Predicted effects of side-chain swaps in a helical minibinder against a putative glutamate 5-kinase

The most distinctive feature of this target site is a tryptophan, a broad aromatic side chain exposed on a helix where a binder can cover it. The target is a putative glutamate 5-kinase from unclassified Paenibacillus, and the chain used here may be only one domain of it. The binder is an 83-residue minibinder built from helices. Both the structures and the binding outcomes described below are computed estimates, which experiments would have to confirm.

Target sequence: MKKQWVSFHSQPQGSITVDEGAETALLTGGKSLLPAGIRGSEGDYHPGDVVEVRNLHQETIGRGVVNYAAWQVQAAAGLSSDEVRQRLDVSRIEVIHRDEWVPM
Starting binder sequence: GLSEEEAEREERKVISPEDAELLLNIMETASERDMQSIYEYLMSLMRKAERRGVKRAMELLRRVIATHHEIFRRRFGRPFRPQ

Computed backbone of the complex, before any changes:
């Protein structure tokens, strides 16, 4: 569907490491990636870039379009949505929206 | 006017020392473009601290901004210039 272009047409600009809960939500729950489930970030990326998403074992579980720059992901990692809204000037709370995420 | 506990709580609503340390660590690997974006964010926090009259946050932010410029100069070999 509209997610397939993420796999075929973009080289990832970095990666985001997610915890077990976020991995489950992304792979089986059809959920967006929120800051609370993020445990790490690598690479230099900006809103609109494609990143790999990896689990705690560094296995790639998919790719997605980020709404955050890398530094914003690092600052937001592990925070609740309310904490992010209070501490960062982000336009969207979803780090990767479910409609722009492709499992691999 | 605020008690010490209230002043500390108000400071943390703007920026905590832990958040400042995290940002300083991020600056060590951030791109030049991201250093500009981080500076703009720090300035937005400074404006928030000024509006709320949170002197401790203003003092912390002055130190963080100064260190941002020192890191930039060390990493990129020239003074930081805001856009």
């Amino acid at each position: 569907m509209k997610k397939q272009w993420v796999s075929f047409h973009s080289q990832p600009q970095g990666s985001i490491t997610v915890d077990e809960g976020a991995e489950t939500a992304l792979l089986t729950g059809g959920k967006s990636l929120l800051p609370a489930g993020i445990r790490g970030s690598e690479g230099d990326y900006h809103p609109g870039d494609v990143v790999e998403v990896r689990n705690l074992h560094q296995e790639t579980i998919g790719r997605g379009v980020v709404n955050y720059a890398a530094w914003q992901v690092q600052a937001a990692a592990g925070l609740s949505s309310d904490e992010v809204r209070q501490r960062l000037d982000v336009s969207r709370i979803e780090v990767i929206h479910r409609d722009e995420w492709v499992p691999m | 006017g605020l008690s010490e506990e209230e002043a500390e709580r108000e400071e943390r609503k703007v920026i905590s020392p832990e958040d400042a340390e995290l940002l300083l660590n991020i600056m060590e690997t951030a791109s030049e473009r991201d250093m500009q974006s981080i500076y703009e964010y720090l300035m937005s926090l400074m404006r928030k601290a000024e509006r709320r009259g949170v002197k401790r946050a203003m003092e912390l932010l002055r130190r963080v901004i100064a260190t941002h410029h020192e890191i930039f100069r060390r990493r990129f070999g020239r003074p930081f210039r805001p856009q």

The tryptophan is target W71. Around it on the target's helices lie A70, Q74, A75 and R87, while D44, H46, A69, L88 and D89 sit in loops. The site therefore joins a greasy, aromatic center to a rim that carries charge of both signs.

In the starting design, binder helices 2 and 3 covered this site. From helix 2, L23 and I26 lay against W71, I26 also reached Q74 and A75, L22 rested on A75, and D19 formed a salt bridge with R87. From helix 3, I38 and Y41 covered W71, and Y41 also touched L88 and hydrogen-bonded to the backbone of R87. S37 hydrogen-bonded to W71, and R33 lay against H46. D34 hydrogen-bonded to H46 and touched W71, although its negative charge sat close to that of D44. Each design below was made from the best design so far and compared with it, and its swaps were carried forward only if it was predicted to bind better.

The first design combined two swaps, Q36R on helix 3 and R73E on helix 4. Neither Q36 nor R73 had a steady contact with the target. Against the starting design, Q36R/R73E was the likely winner on binding, by a clear margin, and it became the best design so far. R36 and E73 still made no steady contact, and the hydrogen bond from S37 to W71 was lost. The contacts therefore do not explain the gain, and the two swaps cannot be credited separately.

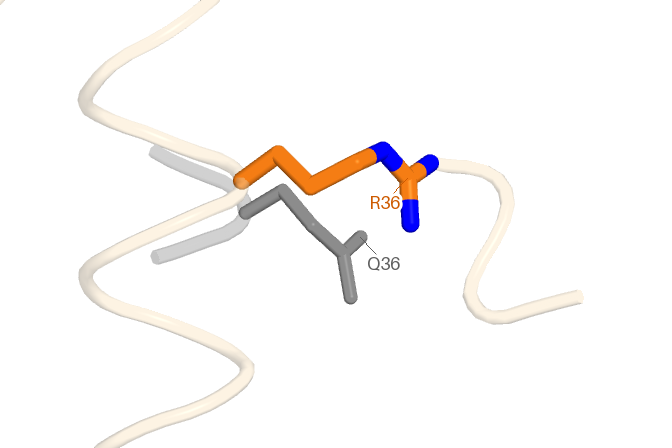
Close-up of Q36R, with the old side chain in gray and the new one in orange; target residues are drawn in blue in these views, but none is close enough to appear here. The close-ups each come from a single predicted structure, whose polar contacts are dashed; the text counts only contacts that most of the models share.

The next design carried I38M on helix 3. I38 lay against target W71, so this swap exchanged one greasy side chain for another at the center of the site. Put simply, I38M was predicted to make the binder stick to the target much more tightly, and it was carried forward. M38 still covered W71, and the hydrogen bond from S37 to W71 returned. A likely reason is that methionine, being unbranched and flexible, settles against the broad tryptophan more easily than isoleucine does.

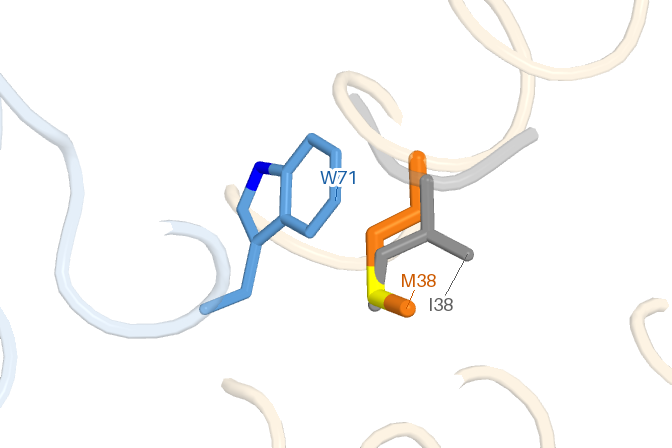
Close-up of I38M beside target W71.

T29S on helix 2 and M38Y on helix 3 were then introduced together. T29 made only slight contact with target Q74, whereas M38 lay against W71. For T29S/M38Y, the binding call was much weakened relative to the best design so far, which stayed in place. The variant's position on the target was not predicted with confidence, so its contacts could not be read. Tyrosine's rigid, bulky ring may have suited the space over W71 poorly, but the pair does not show which swap did the harm.

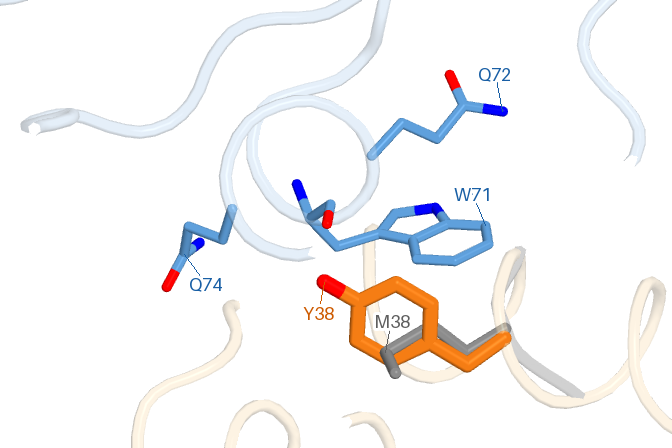
Close-up of M38Y, with the variant laid onto the earlier design's pose, near target W71, Q72 and Q74.

R33L replaced a long, positively charged side chain on helix 3 with a shorter, greasy one. R33 lay against target H46 and hydrogen-bonded to it. The R33L variant was predicted to bind the target far worse, and R33 was retained. No reliable placement of the complex emerged. The probable cause is that leucine cannot form the hydrogen bond that arginine made to H46.

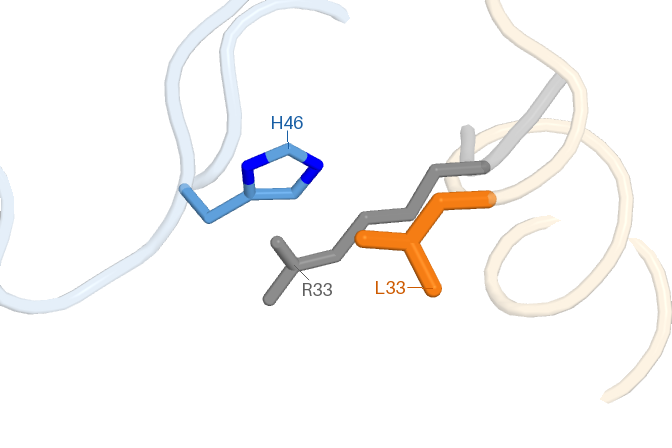
Close-up of R33L near target H46.

D19E, on helix 2, kept the negative charge but lengthened the side chain. D19 rested on target R87 and formed a salt bridge with it. The thing to know about D19E is that it was predicted to weaken the interaction with the target, and D19 stayed. E19 nonetheless kept both the contact and the salt bridge, so the listed contacts do not account for the loss.

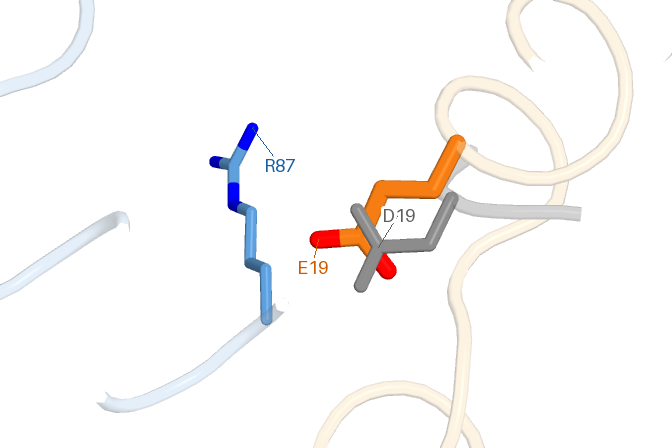
Close-up of D19E near target R87.

L22M was a swap between two greasy side chains on helix 2, where L22 rested on target A75. It is worth a look because it was not predicted to move binding in either direction, and L22 was kept. M22 rested on A75 just as L22 had. Alanine is small and nonpolar, and either side chain probably offers it an adequate greasy surface.

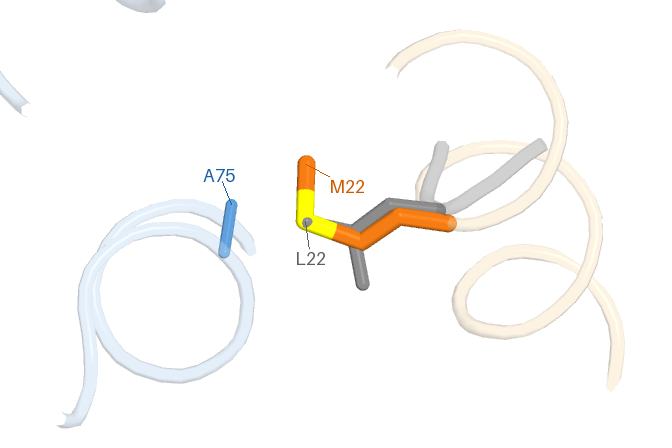
Close-up of L22M near target A75.

Y41F removed a single hydroxyl group from an aromatic side chain on helix 3. Y41 lay against target W71, L88 and D89, and it hydrogen-bonded to the backbone of R87. Against the best design so far, Y41F was the likely winner on binding, by a large margin, and it was carried forward. F41 held on to W71, L88 and D89 but gave up the hydrogen bond. Perhaps the hydroxyl cost more to bury in this mostly greasy spot than its hydrogen bond repaid.

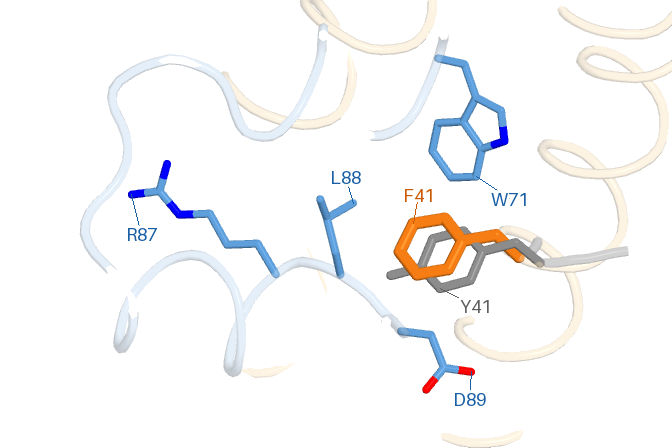
Close-up of Y41F near target W71, R87, L88 and D89.

The next design paired D19T on helix 2 with M38I on helix 3. D19 held target R87 through a salt bridge, and M38 covered W71. Put simply, D19T/M38I was predicted to make the binder stick to the target less tightly, and neither swap was kept. T19 only grazed R87, its salt bridge gone, while I38 still lay against W71. Either change could be responsible on this evidence: the lost charge pair at R87 or the return of a branched side chain over W71.

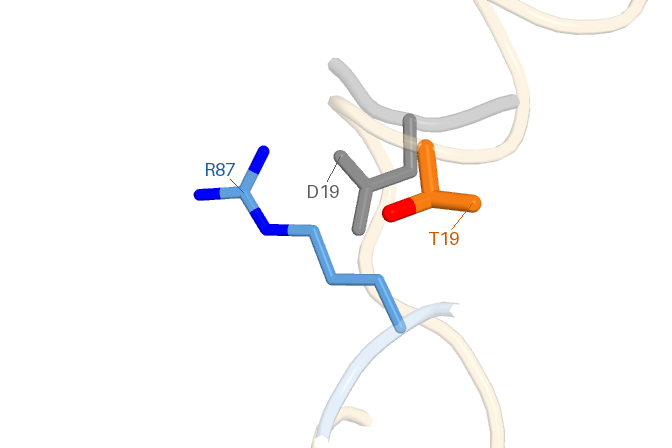
Close-up of D19T, from the design that also carried M38I, near target R87.

D19T was also made alone, with M38 left in place. Here too the swap replaced the acidic partner of target R87 with a small, uncharged side chain. For D19T by itself, the predicted binding was unchanged relative to the best design so far, and D19 was retained. T19 again lost the salt bridge and only grazed R87. The charge pair therefore seems to add little, perhaps because the charges gain little over their contact with water. The weakening of the pair D19T/M38I then points to M38I, or to the two swaps acting together.

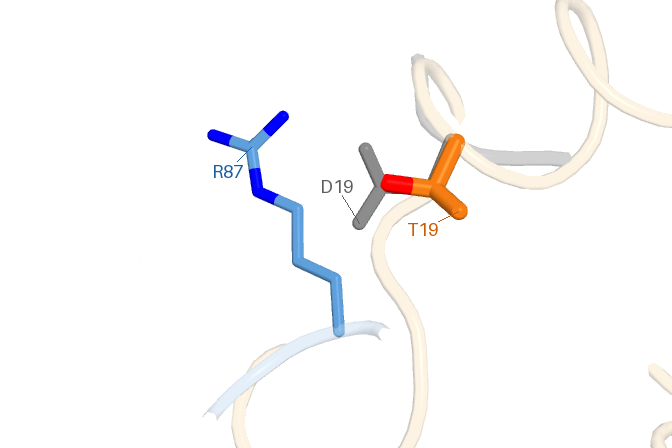
Close-up of D19T as a single swap near target R87.

R33L was tested again, this time with F41 in the binder instead of Y41. R33 was still hydrogen-bonded to target H46 and resting on it. In this setting, the R33L variant was once more predicted to bind the target far worse, and R33 stayed. The complex again lacked a trustworthy placement. As before, the loss of arginine's polar, charged group beside H46 is the likely reason, and the change at position 41 did not make up for it.

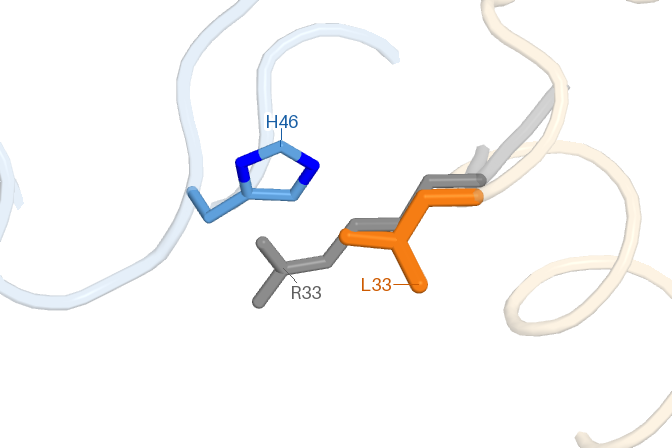
Close-up of R33L, made in the F41 background, near target H46.

I26M addressed the center of helix 2. I26 touched target W71, Q74 and A75 together, and methionine is also greasy but has no branch. The thing to know about I26M is that it was predicted to weaken the interaction with the target severely, so I26 remained. The model did not settle on a dependable pose. Since the swap preserved greasy character, the shape of isoleucine probably matters here.

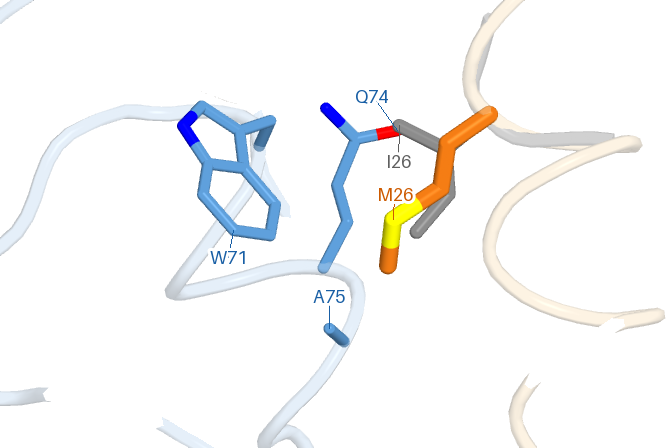
Close-up of I26M, with the variant laid onto the earlier design's pose, near target W71, Q74 and A75.

F41S cut a large aromatic side chain on helix 3 down to a small polar one. F41 covered target W71 and also touched L88 and D89. F41S is worth a look because it was predicted to impair binding badly, and F41 was kept. S41 still touched W71 but no longer reached L88 or D89. Elsewhere, L45 gained a contact with R87, while L22 lost A75, S31 lost its hydrogen bond to D44, and R33 lost its hydrogen bond to H46. Serine is probably too small to fill the space that phenylalanine occupied.

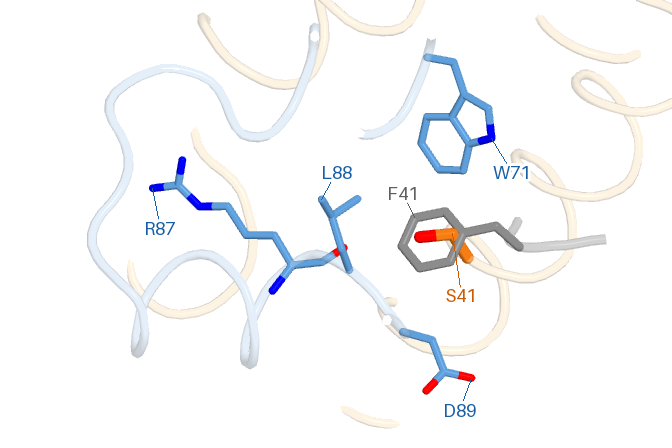
Close-up of F41S near target W71, R87, L88 and D89.

S31D placed a negative charge in the loop between helices 2 and 3. S31 hydrogen-bonded to target D44, which is itself acidic. Against the best design so far, S31D was the likely loser on binding, by a large margin, and S31 stayed. The predicted placement was too uncertain for contacts to be listed. Repulsion between D31 and D44 is the probable reason, whereas the neutral serine could sit beside D44 without it.

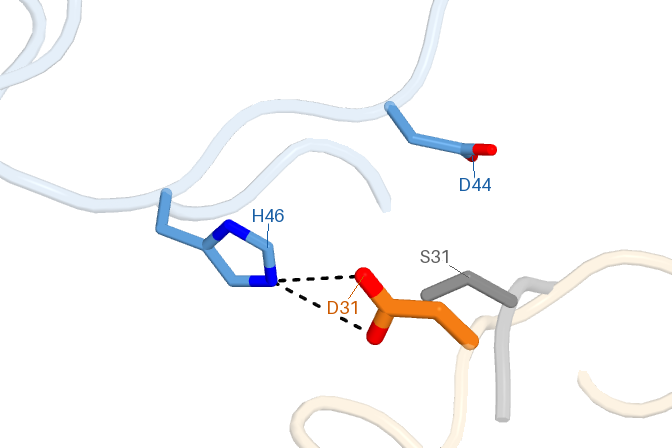
Close-up of S31D near target D44 and H46.

D19E was repeated with F41 now in the binder. D19 again formed its salt bridge with target R87. Put simply, D19E was predicted to make the binder stick to the target just as before, and D19 was retained. E19 preserved the contact and the salt bridge, as it had in the Y41 background, where the prediction had been less favorable. Aspartate and glutamate carry the same charge, which fits the neutral result here, but the contacts do not explain why the two backgrounds differed.

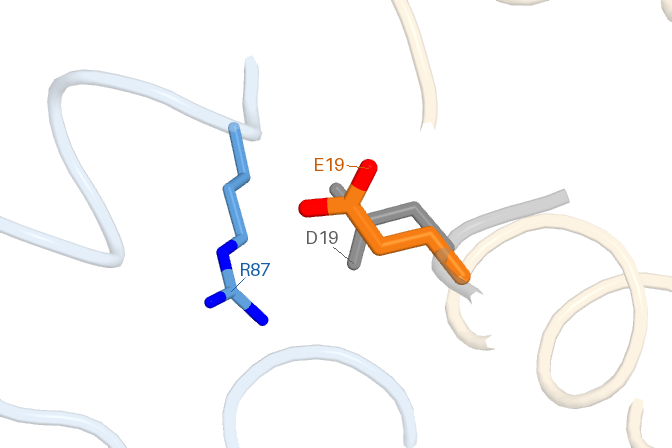
Close-up of D19E, made in the F41 background, near target R87.

I26H put a polar ring at the center of helix 2, where I26 touched target W71, Q74 and A75. For I26H, the binding call was much weakened relative to the best design so far, and I26 was kept. No dependable pose was found. Histidine is more polar than isoleucine and has a different shape, so it was probably a poor fit for the greasy surface of W71 and A75.

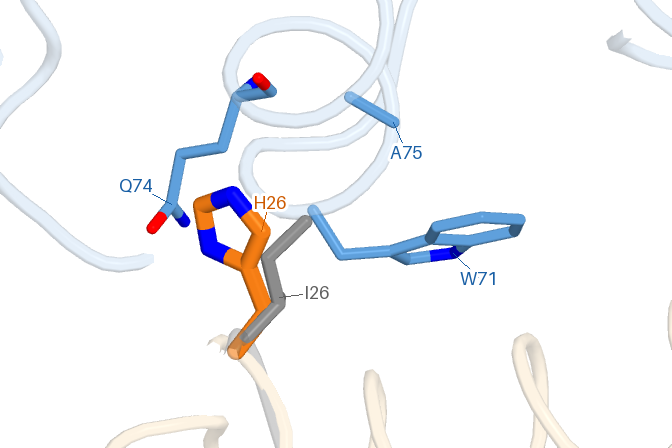
Close-up of I26H, with the variant laid onto the earlier design's pose, near target W71, Q74 and A75.

M38I on helix 3 was next combined with E73L on helix 4. M38 covered target W71, while E73 had no steady contact with the target. The M38I/E73L variant was predicted to bind the target far worse, and both swaps were dropped. I38 still lay against W71 and L73 touched nothing steadily, but D34 lost its hydrogen bond to the backbone of W71. Isoleucine's stiffer, branched shape may again have suited W71 less well, though the share due to E73L is unknown.

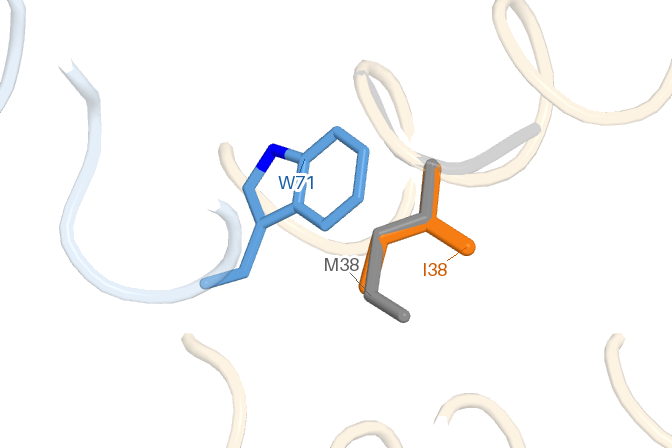
Close-up of M38I, from the design that also carried E73L, near target W71.

T29Y put a large aromatic side chain on helix 2 in place of a small one that only brushed target Q74. The thing to know about T29Y is that it was predicted to weaken the interaction with the target greatly, so T29 remained. Y29 made no steady contact with the target. Its bulk was probably hard to accommodate at this edge of the interface.

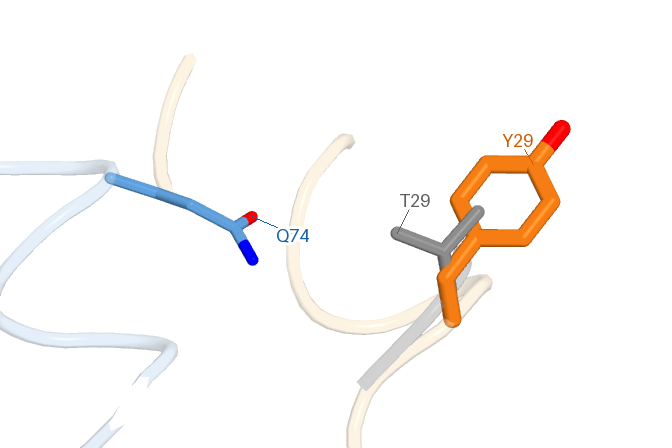
Close-up of T29Y near target Q74.

R33T replaced arginine on helix 3 with a short, uncharged but still polar side chain. R33 hydrogen-bonded to target H46 and rested on it. R33T is worth a look because it was predicted to impair binding severely, and R33 was kept. The complex could not be placed with confidence. Threonine can hydrogen-bond, so polarity alone was evidently not enough; arginine's length, its charge or both probably matter beside H46.

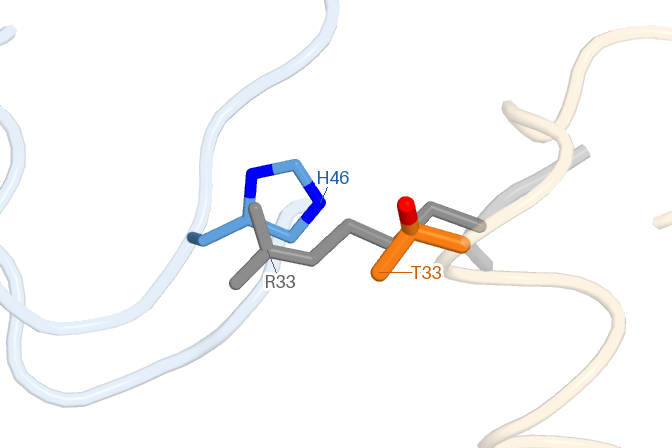
Close-up of R33T near target H46.

The overall best design was the one carrying Q36R, R73E, I38M and Y41F, and it was predicted to bind far better than the starting design, with a confidently modelled interface.

Final binder sequence: GLSEEEAEREERKVISPEDAELLLNIMETASERDMRSMYEFLMSLMRKAERRGVKRAMELLRRVIATHHEIFERRFGRPFRPQ

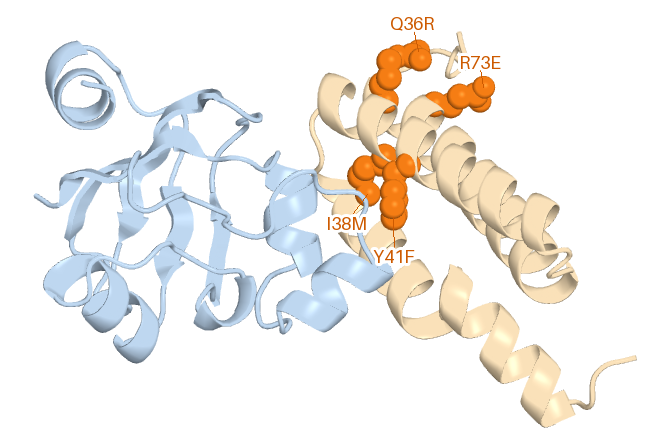
The whole final complex, with the target in pale blue, the binder in pale orange, and the side chains that differ from the start as orange spheres.

Taken together, the predictions favor a binder that covers target W71 with closely fitted greasy side chains and meets the loop at D44 and H46 with suitable polar ones. Position 38 favors methionine over isoleucine: the direct swap to methionine gave a large predicted gain, and both designs that returned to isoleucine fell back, although each carried a second swap. Tyrosine there also came out poorly, but only alongside T29S. Position 41 favors phenylalanine, which fills the space by W71, L88 and D89 without tyrosine's hydroxyl; serine is too small. Position 26 favors isoleucine, since neither methionine nor histidine could replace it, while position 22 accepts leucine or methionine against A75.

On the polar side, position 33 favors arginine beside H46, and both leucine and threonine were predicted to be costly. Position 31 favors a small, neutral serine next to D44, where an added negative charge should be avoided. Position 29 is best left small, since tyrosine did badly there. Position 19 is more forgiving: its salt bridge with R87 could be lost with little predicted effect, so an acid there looks optional. L23, D34 and S37 also touch W71 in the final design, but they were never varied, so their importance remains untested. The gain from Q36R and R73E, made away from the target, is a reminder that contacts alone do not account for every prediction.